Nanobody substitutions against the growth inhibitor PemK

An isoleucine in a loop of the target offered a greasy foothold at a site otherwise rich in threonines and basic side chains. The target was the growth inhibitor PemK from Candidatus Kaiserbacteria, and the binder was a nanobody. All structures and binding effects were evaluated in silico, and none was measured.

Target sequence: MTDRRGDVVATLFPFADGVSAKKRPALICAGPWRVTSTIEVCWVVMITTTILKGWPGDLKVPDPTTAGLPVPSIIRTLKLACIDTRNITRTIGTLDKATLAAVQRNIQKRLRG

Starting nanobody: QVQLVESGGGLVQAGGSLRLSCAASGRTFSIGMVGWFRQAPGKEREFVAAIITSNGKTYYADSVKGRFTISRDNAKNTVYLQMNSLKPEDTAVYYCAALLYDEDDNSPLEEDFYWGQGTQVTVSS

Numbering ran sequentially along each chain, without an antibody scheme. Residues not labelled as the target's belong to the nanobody. Initially, Met33, Ile52, Tyr101 and Asn106 surrounded that isoleucine, target Ile51. Framework phenylalanines covered target Pro70, Val71 and Pro72, while CDR3 acids paired with target Lys22, Lys23, Arg24 and Arg90. Each step was compared with the parent sequence, meaning the best design so far.

Step 1. The p.Asp104Tyr + p.Pro108Leu + p.Asp112Gln variant, modelled with the target, was seemingly a much weaker binder. CDR3's Pro108 had rested against target Pro25 and Ile47 to Thr49, while the aspartates grazed target lysines. The variant could not be placed reliably, leaving the cause unresolved.

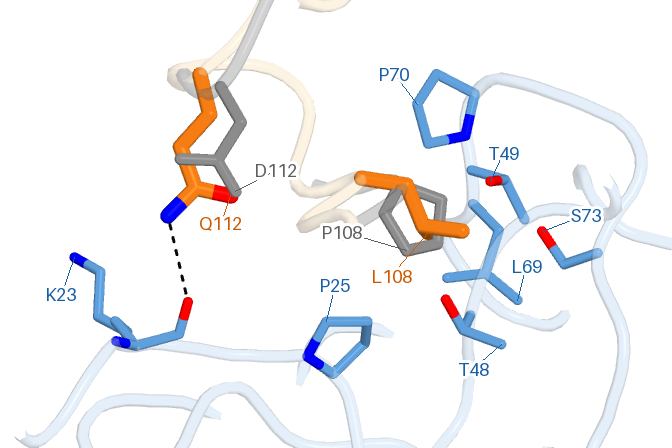
Substitutions p.Pro108Leu + p.Asp112Gln near target Lys23, Pro25 and Thr48, with old side chains gray, new ones orange and target residues blue. Throughout, dashed lines are the polar contacts of just the one model drawn; the text counts only contacts that most of the models share.

Step 2. If p.Met33Phe + p.Asp105Gly went ahead, the parent sequence was predicted to remain the better binder. In CDR1, Phe33 kept methionine's contact with target Val71 but lost Ile51. In CDR3, Gly105 traded a salt bridge to target Arg24 and a hydrogen bond to Thr48 for backbone pairing with Thr49. Either loss might have mattered.

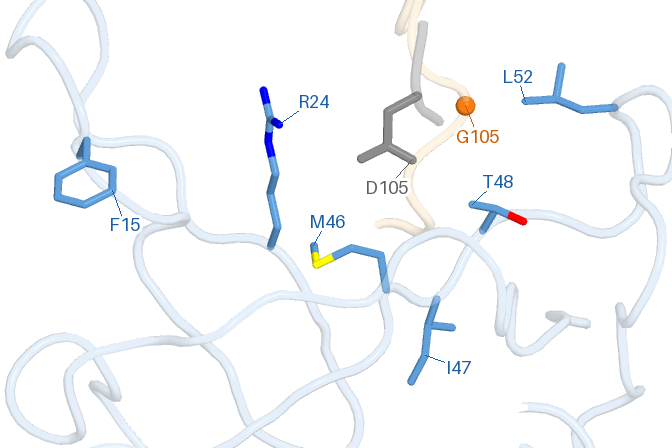
Substitution p.Asp105Gly near target Arg24 and Thr48.

Step 3. Per the model, p.Tyr59Ile probably boosted affinity, and it entered the parent sequence. This CDR2 position gave up packing and hydrogen bonding with target Thr50, kept Pro72 and reached Ile51. A compact hydrocarbon plausibly suited those nonpolar neighbours, although CDR3 contacts also changed.

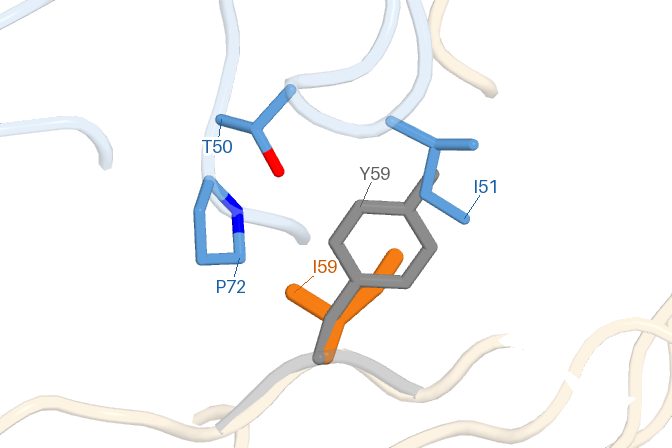
Substitution p.Tyr59Ile near target Thr50, Ile51 and Pro72, with the old binder laid onto the new pose.

Step 4. The modelled p.Lys57Gly + p.Leu109Tyr variant appeared to bind far more weakly. Glycine removed a CDR2 contact with target Ile51. CDR3's Tyr109 touched target Ala10, Lys23 and Pro25, as leucine had. Lost packing or an ill-fitting ring could have been responsible.

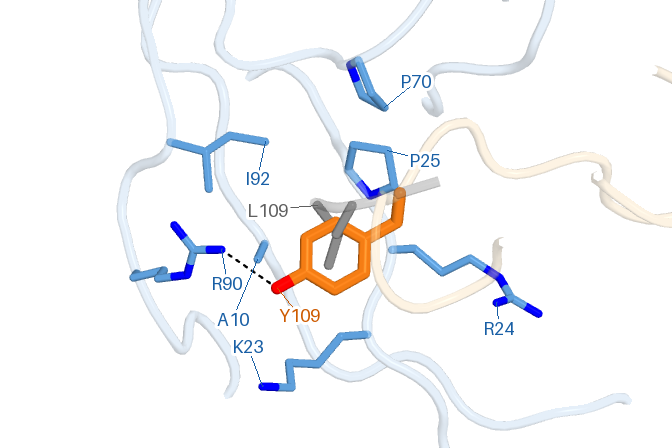
Substitution p.Leu109Tyr near target Ala10, Lys23 and Pro25.

Step 5. With p.Asn106Asp + p.Pro108Val, the parent sequence stayed ahead in predicted binding. Position 106 exchanged packing on target Arg24 for a salt bridge to Lys79, and position 108 moved from target Val71 to Thr49. Ser107 lost its backbone pairing with target Ile47, suggesting an unsettled CDR3.

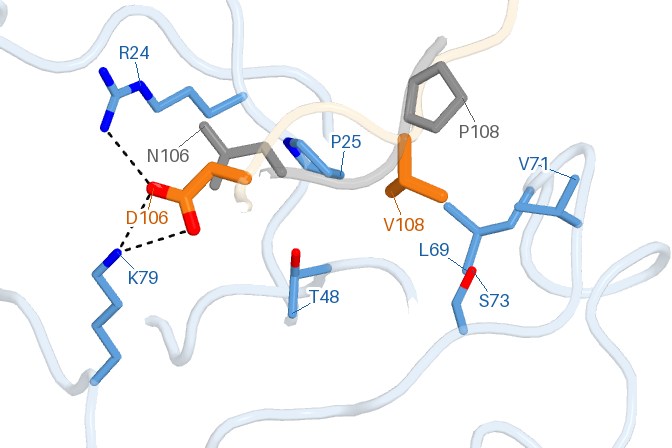
Substitutions p.Asn106Asp + p.Pro108Val near target Arg24, Val71 and Lys79.

Step 6. According to the model, p.Asp105Tyr + p.Asp112Met probably lowered affinity sharply. Asp105 had touched target Thr49 and Leu52, whereas Asp112 had no lasting partner. No dependable pose emerged. As in step 1, CDR3 had shed negative charge near a basic surface, a possible cause.

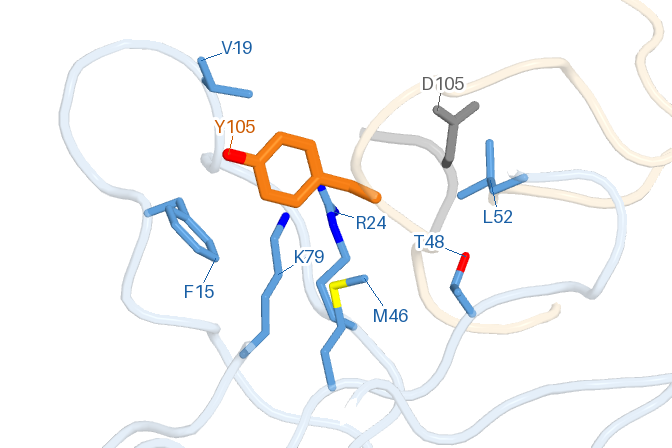
Substitution p.Asp105Tyr near target Arg24, Leu52 and Lys79.

Step 7. The p.Lys57Trp variant, in the computed complex, was seemingly a weaker binder. Lysine had lain against target Ile51, which tryptophan only brushed, and CDR3's salt bridges were reshuffled. Extra bulk brought no better packing.

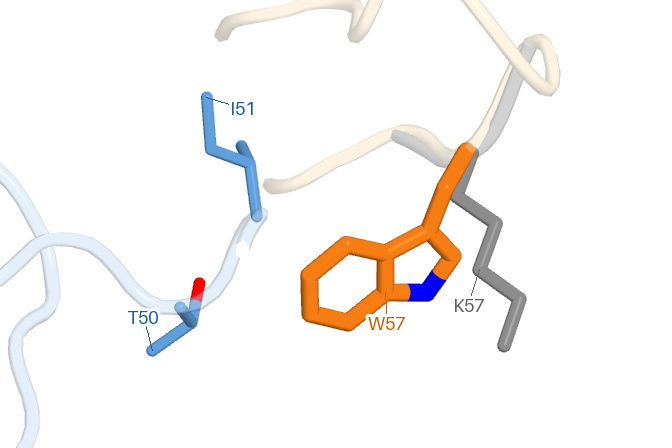
Substitution p.Lys57Trp near target Thr50 and Ile51, with the old binder laid onto the new pose.

Step 8. With p.Glu103Pro + p.Ser107Gly, the parent sequence was outperformed in predicted binding and replaced. In CDR3, Pro103 met target Thr49, where glutamate had lacked a steady partner. Gly107 kept backbone pairing with target Ile47 but surrendered serine's hydrogen bonds to Thr48, Thr49 and Ser73. Rigid proline and flexible glycine may together have favored a better loop shape.

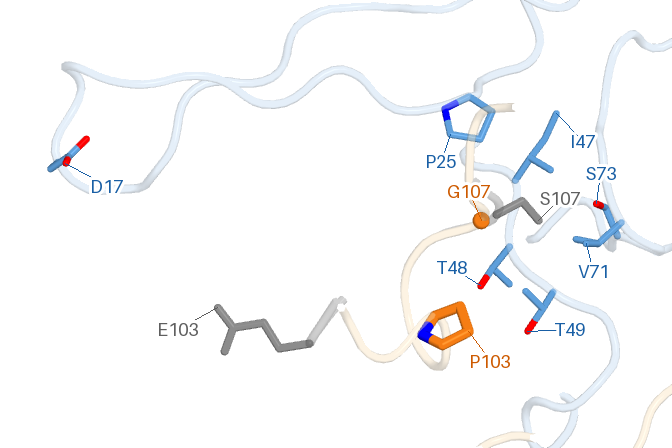
Substitutions p.Glu103Pro + p.Ser107Gly near target Ile47, Thr49 and Ser73.

Step 9. In the model, p.Lys57Tyr + p.Tyr101Phe + p.Asp104Leu likely raised affinity, and all were carried forward. Lys57 had by then only skimmed target Ile51, whereas tyrosine covered Ile51 and Leu52 and hydrogen-bonded to the latter's backbone. CDR3's Phe101 settled against target Lys22, previously just grazed. Leu104 left target Leu52 for Ile51 and made a backbone hydrogen bond to Thr48. Better nonpolar coverage was a plausible shared explanation.

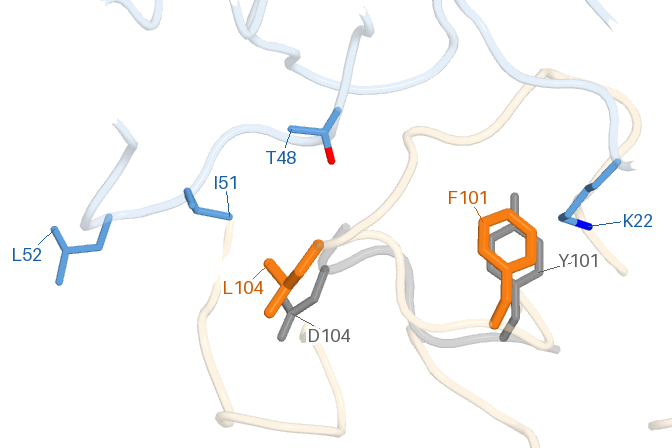
Substitutions p.Tyr101Phe + p.Asp104Leu near target Lys22, Thr48 and Ile51.

Step 10. The modelled p.Tyr57Trp + p.Gly107Ser variant seemed a weaker binder. Trp57 retained only packing on target Leu52. Serine recovered its former hydrogen bonds, but Pro103 lost its backbone bond to target Thr48, and Pro108 left target Pro70.

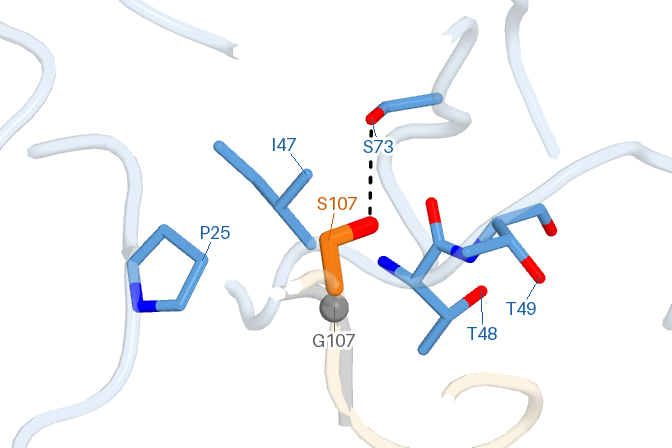
Substitution p.Gly107Ser near target Ile47, Thr48 and Ser73.

Step 11. If p.Asp105Asn was adopted, the parent sequence was expected to be the better binder. Aspartate had only skirted target Thr48 and Lys79, while asparagine hydrogen-bonded to Thr48 and touched Leu52. However, Pro103 and Leu104 lost their bonds to target Thr48, so the amide may have displaced more useful contacts.

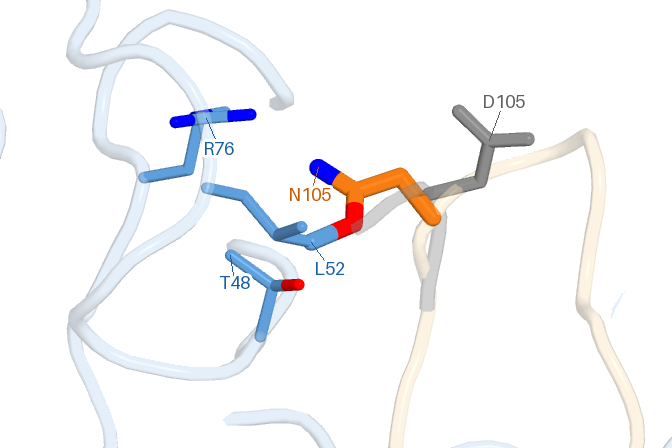
Substitution p.Asp105Asn near target Thr48 and Leu52.

Step 12. Per the model, p.Gly107Ser alone probably cut affinity steeply. The pose shifted, and serine met target Arg24 and Met46 instead of pairing with the Ile47 backbone. This supported glycine here, though serine had preserved that pairing in step 10, so a simple clash seemed unlikely.

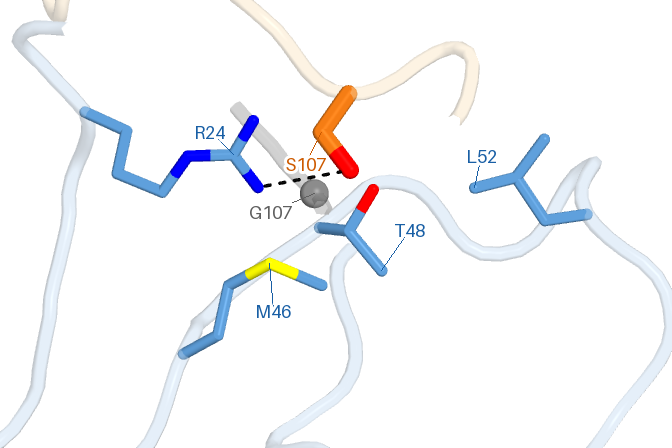
Substitution p.Gly107Ser near target Arg24 and Met46, with the old binder laid onto the new pose.

Step 13. The p.Tyr57Glu variant, modelled in complex, was apparently a far weaker binder. Glutamate scarcely reached target Ile51 and lost tyrosine's hold on Leu52, while several CDR3 contacts disappeared. A carboxylate presumably suited this greasy loop poorly.

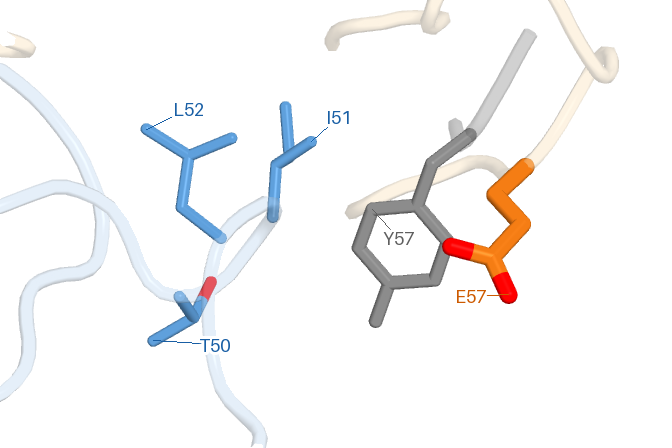
Substitution p.Tyr57Glu near target Ile51 and Leu52.

Step 14. With p.Asn106Asp alone, the parent sequence remained the better predicted binder. A hydrogen bond to target Arg24 gave way to salt bridges with Arg24 and Lys79. These perhaps failed to repay the cost of burying a charge and losing the bonds from Pro103 and Leu104 to target Thr48.

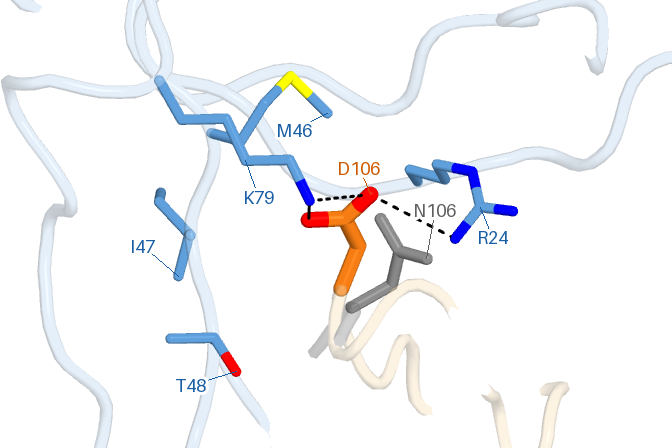
Substitution p.Asn106Asp near target Arg24, Met46 and Lys79.

Step 15. By the model's estimate, p.Pro103Lys probably lowered affinity. Proline's backbone had bonded to target Thr48, but lysine found no lasting partner, and Gly107 lost its pairing with target Ile47. Proline may have been holding CDR3 in shape.

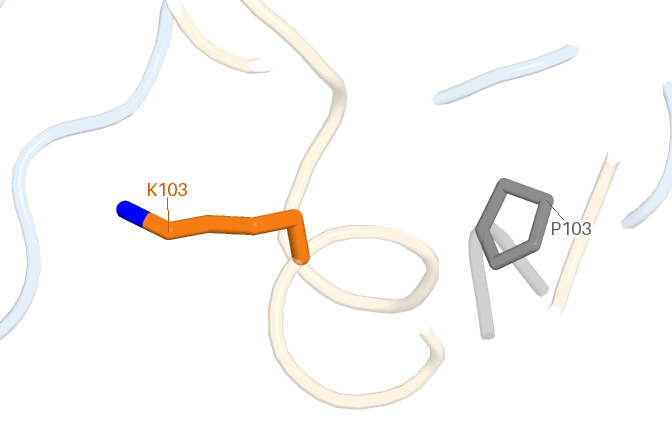
Substitution p.Pro103Lys, with the old binder laid onto the new pose and no target residue near enough to draw.

Step 16. The modelled p.Tyr57Lys variant was seemingly no different as a binder, and the parent sequence stayed. Lysine merely brushed target Leu52, so tyrosine's packing and hydrogen bond appeared dispensable. This suggested that step 9 owed more to its CDR3 substitutions.

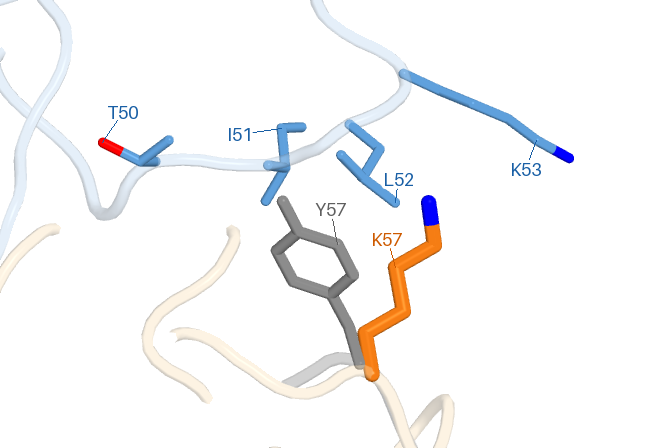
Substitution p.Tyr57Lys near target Ile51, Leu52 and Lys53.

Step 17. If p.Met33Trp + p.Leu104Asp + p.Gly107Ser went ahead, the parent sequence was predicted to be much the better binder. Trp33 firmed up a marginal contact with target Val71, and Ser107 added a bond to target Ser73. Asp104, however, lost leucine's packing on target Ile51 and its bond to Thr48. Individual effects remained unresolved.

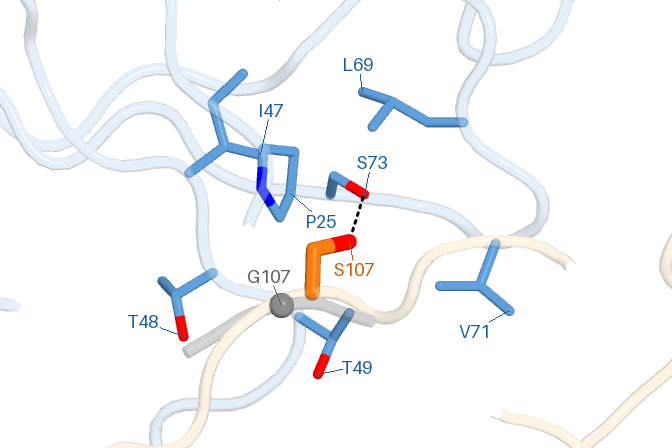
Substitution p.Gly107Ser near target Ile47, Thr48 and Ser73.

Step 18. Per the model, p.Phe101Lys + p.Leu104Asp + p.Gly107Tyr probably reduced affinity greatly. Position 101 lost target Lys22, possibly through charge repulsion, and position 104 swapped target Ile51 for Leu52. Tyr107 spread across target Pro25, Ile47 to Thr49 and Leu69 to Val71, but without glycine's backbone pairing.

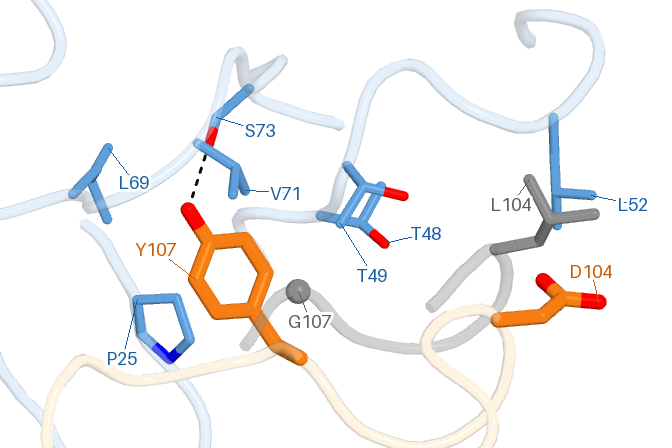
Substitutions p.Leu104Asp + p.Gly107Tyr near target Pro25, Leu52 and Val71.

The best design came from step 9 and carried p.Lys57Tyr + p.Tyr59Ile + p.Tyr101Phe + p.Glu103Pro + p.Asp104Leu + p.Ser107Gly. It was predicted to bind far better than the starting nanobody, with a confidently modelled interface.

Final sequence: QVQLVESGGGLVQAGGSLRLSCAASGRTFSIGMVGWFRQAPGKEREFVAAIITSNGYTIYADSVKGRFTISRDNAKNTVYLQMNSLKPEDTAVYYCAALLFDPLDNGPLEEDFYWGQGTQVTVSS

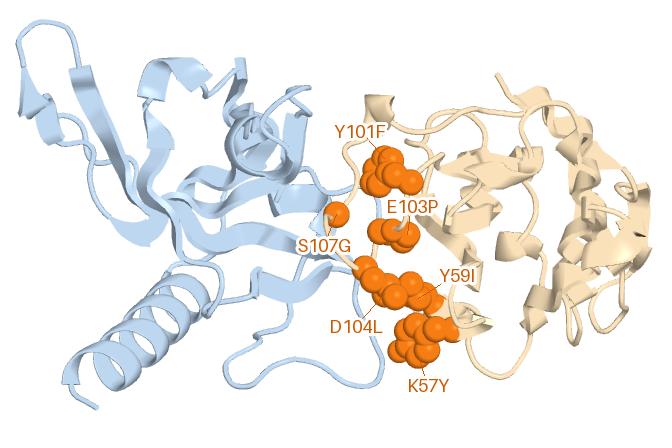
The final complex, with the target pale blue, the binder pale orange and side chains differing from the start as orange spheres.

Overall, the predictions favored a CDR3 whose backbone met target Ile47 and Thr48, with proline at 103, glycine at 107, aspartate at 105 and neutral asparagine at 106 beside target Arg24. They favored a compact hydrophobic residue at 59 against target Pro72 and, on joint evidence only, Phe101 on target Lys22 and Leu104 on target Ile51. Position 57 accepted tyrosine or lysine.

The best model also retained Phe47, Pro108 and Phe113 over target Pro70 to Pro72, Leu109 against target Ala10, Lys23 and Pro25, and Glu111 paired with target Lys23 and Arg90, though none was varied alone. The predictions disfavored glutamate or tryptophan at 57, a side chain at 107, and extra polar contacts gained at the expense of CDR3's existing backbone bonds.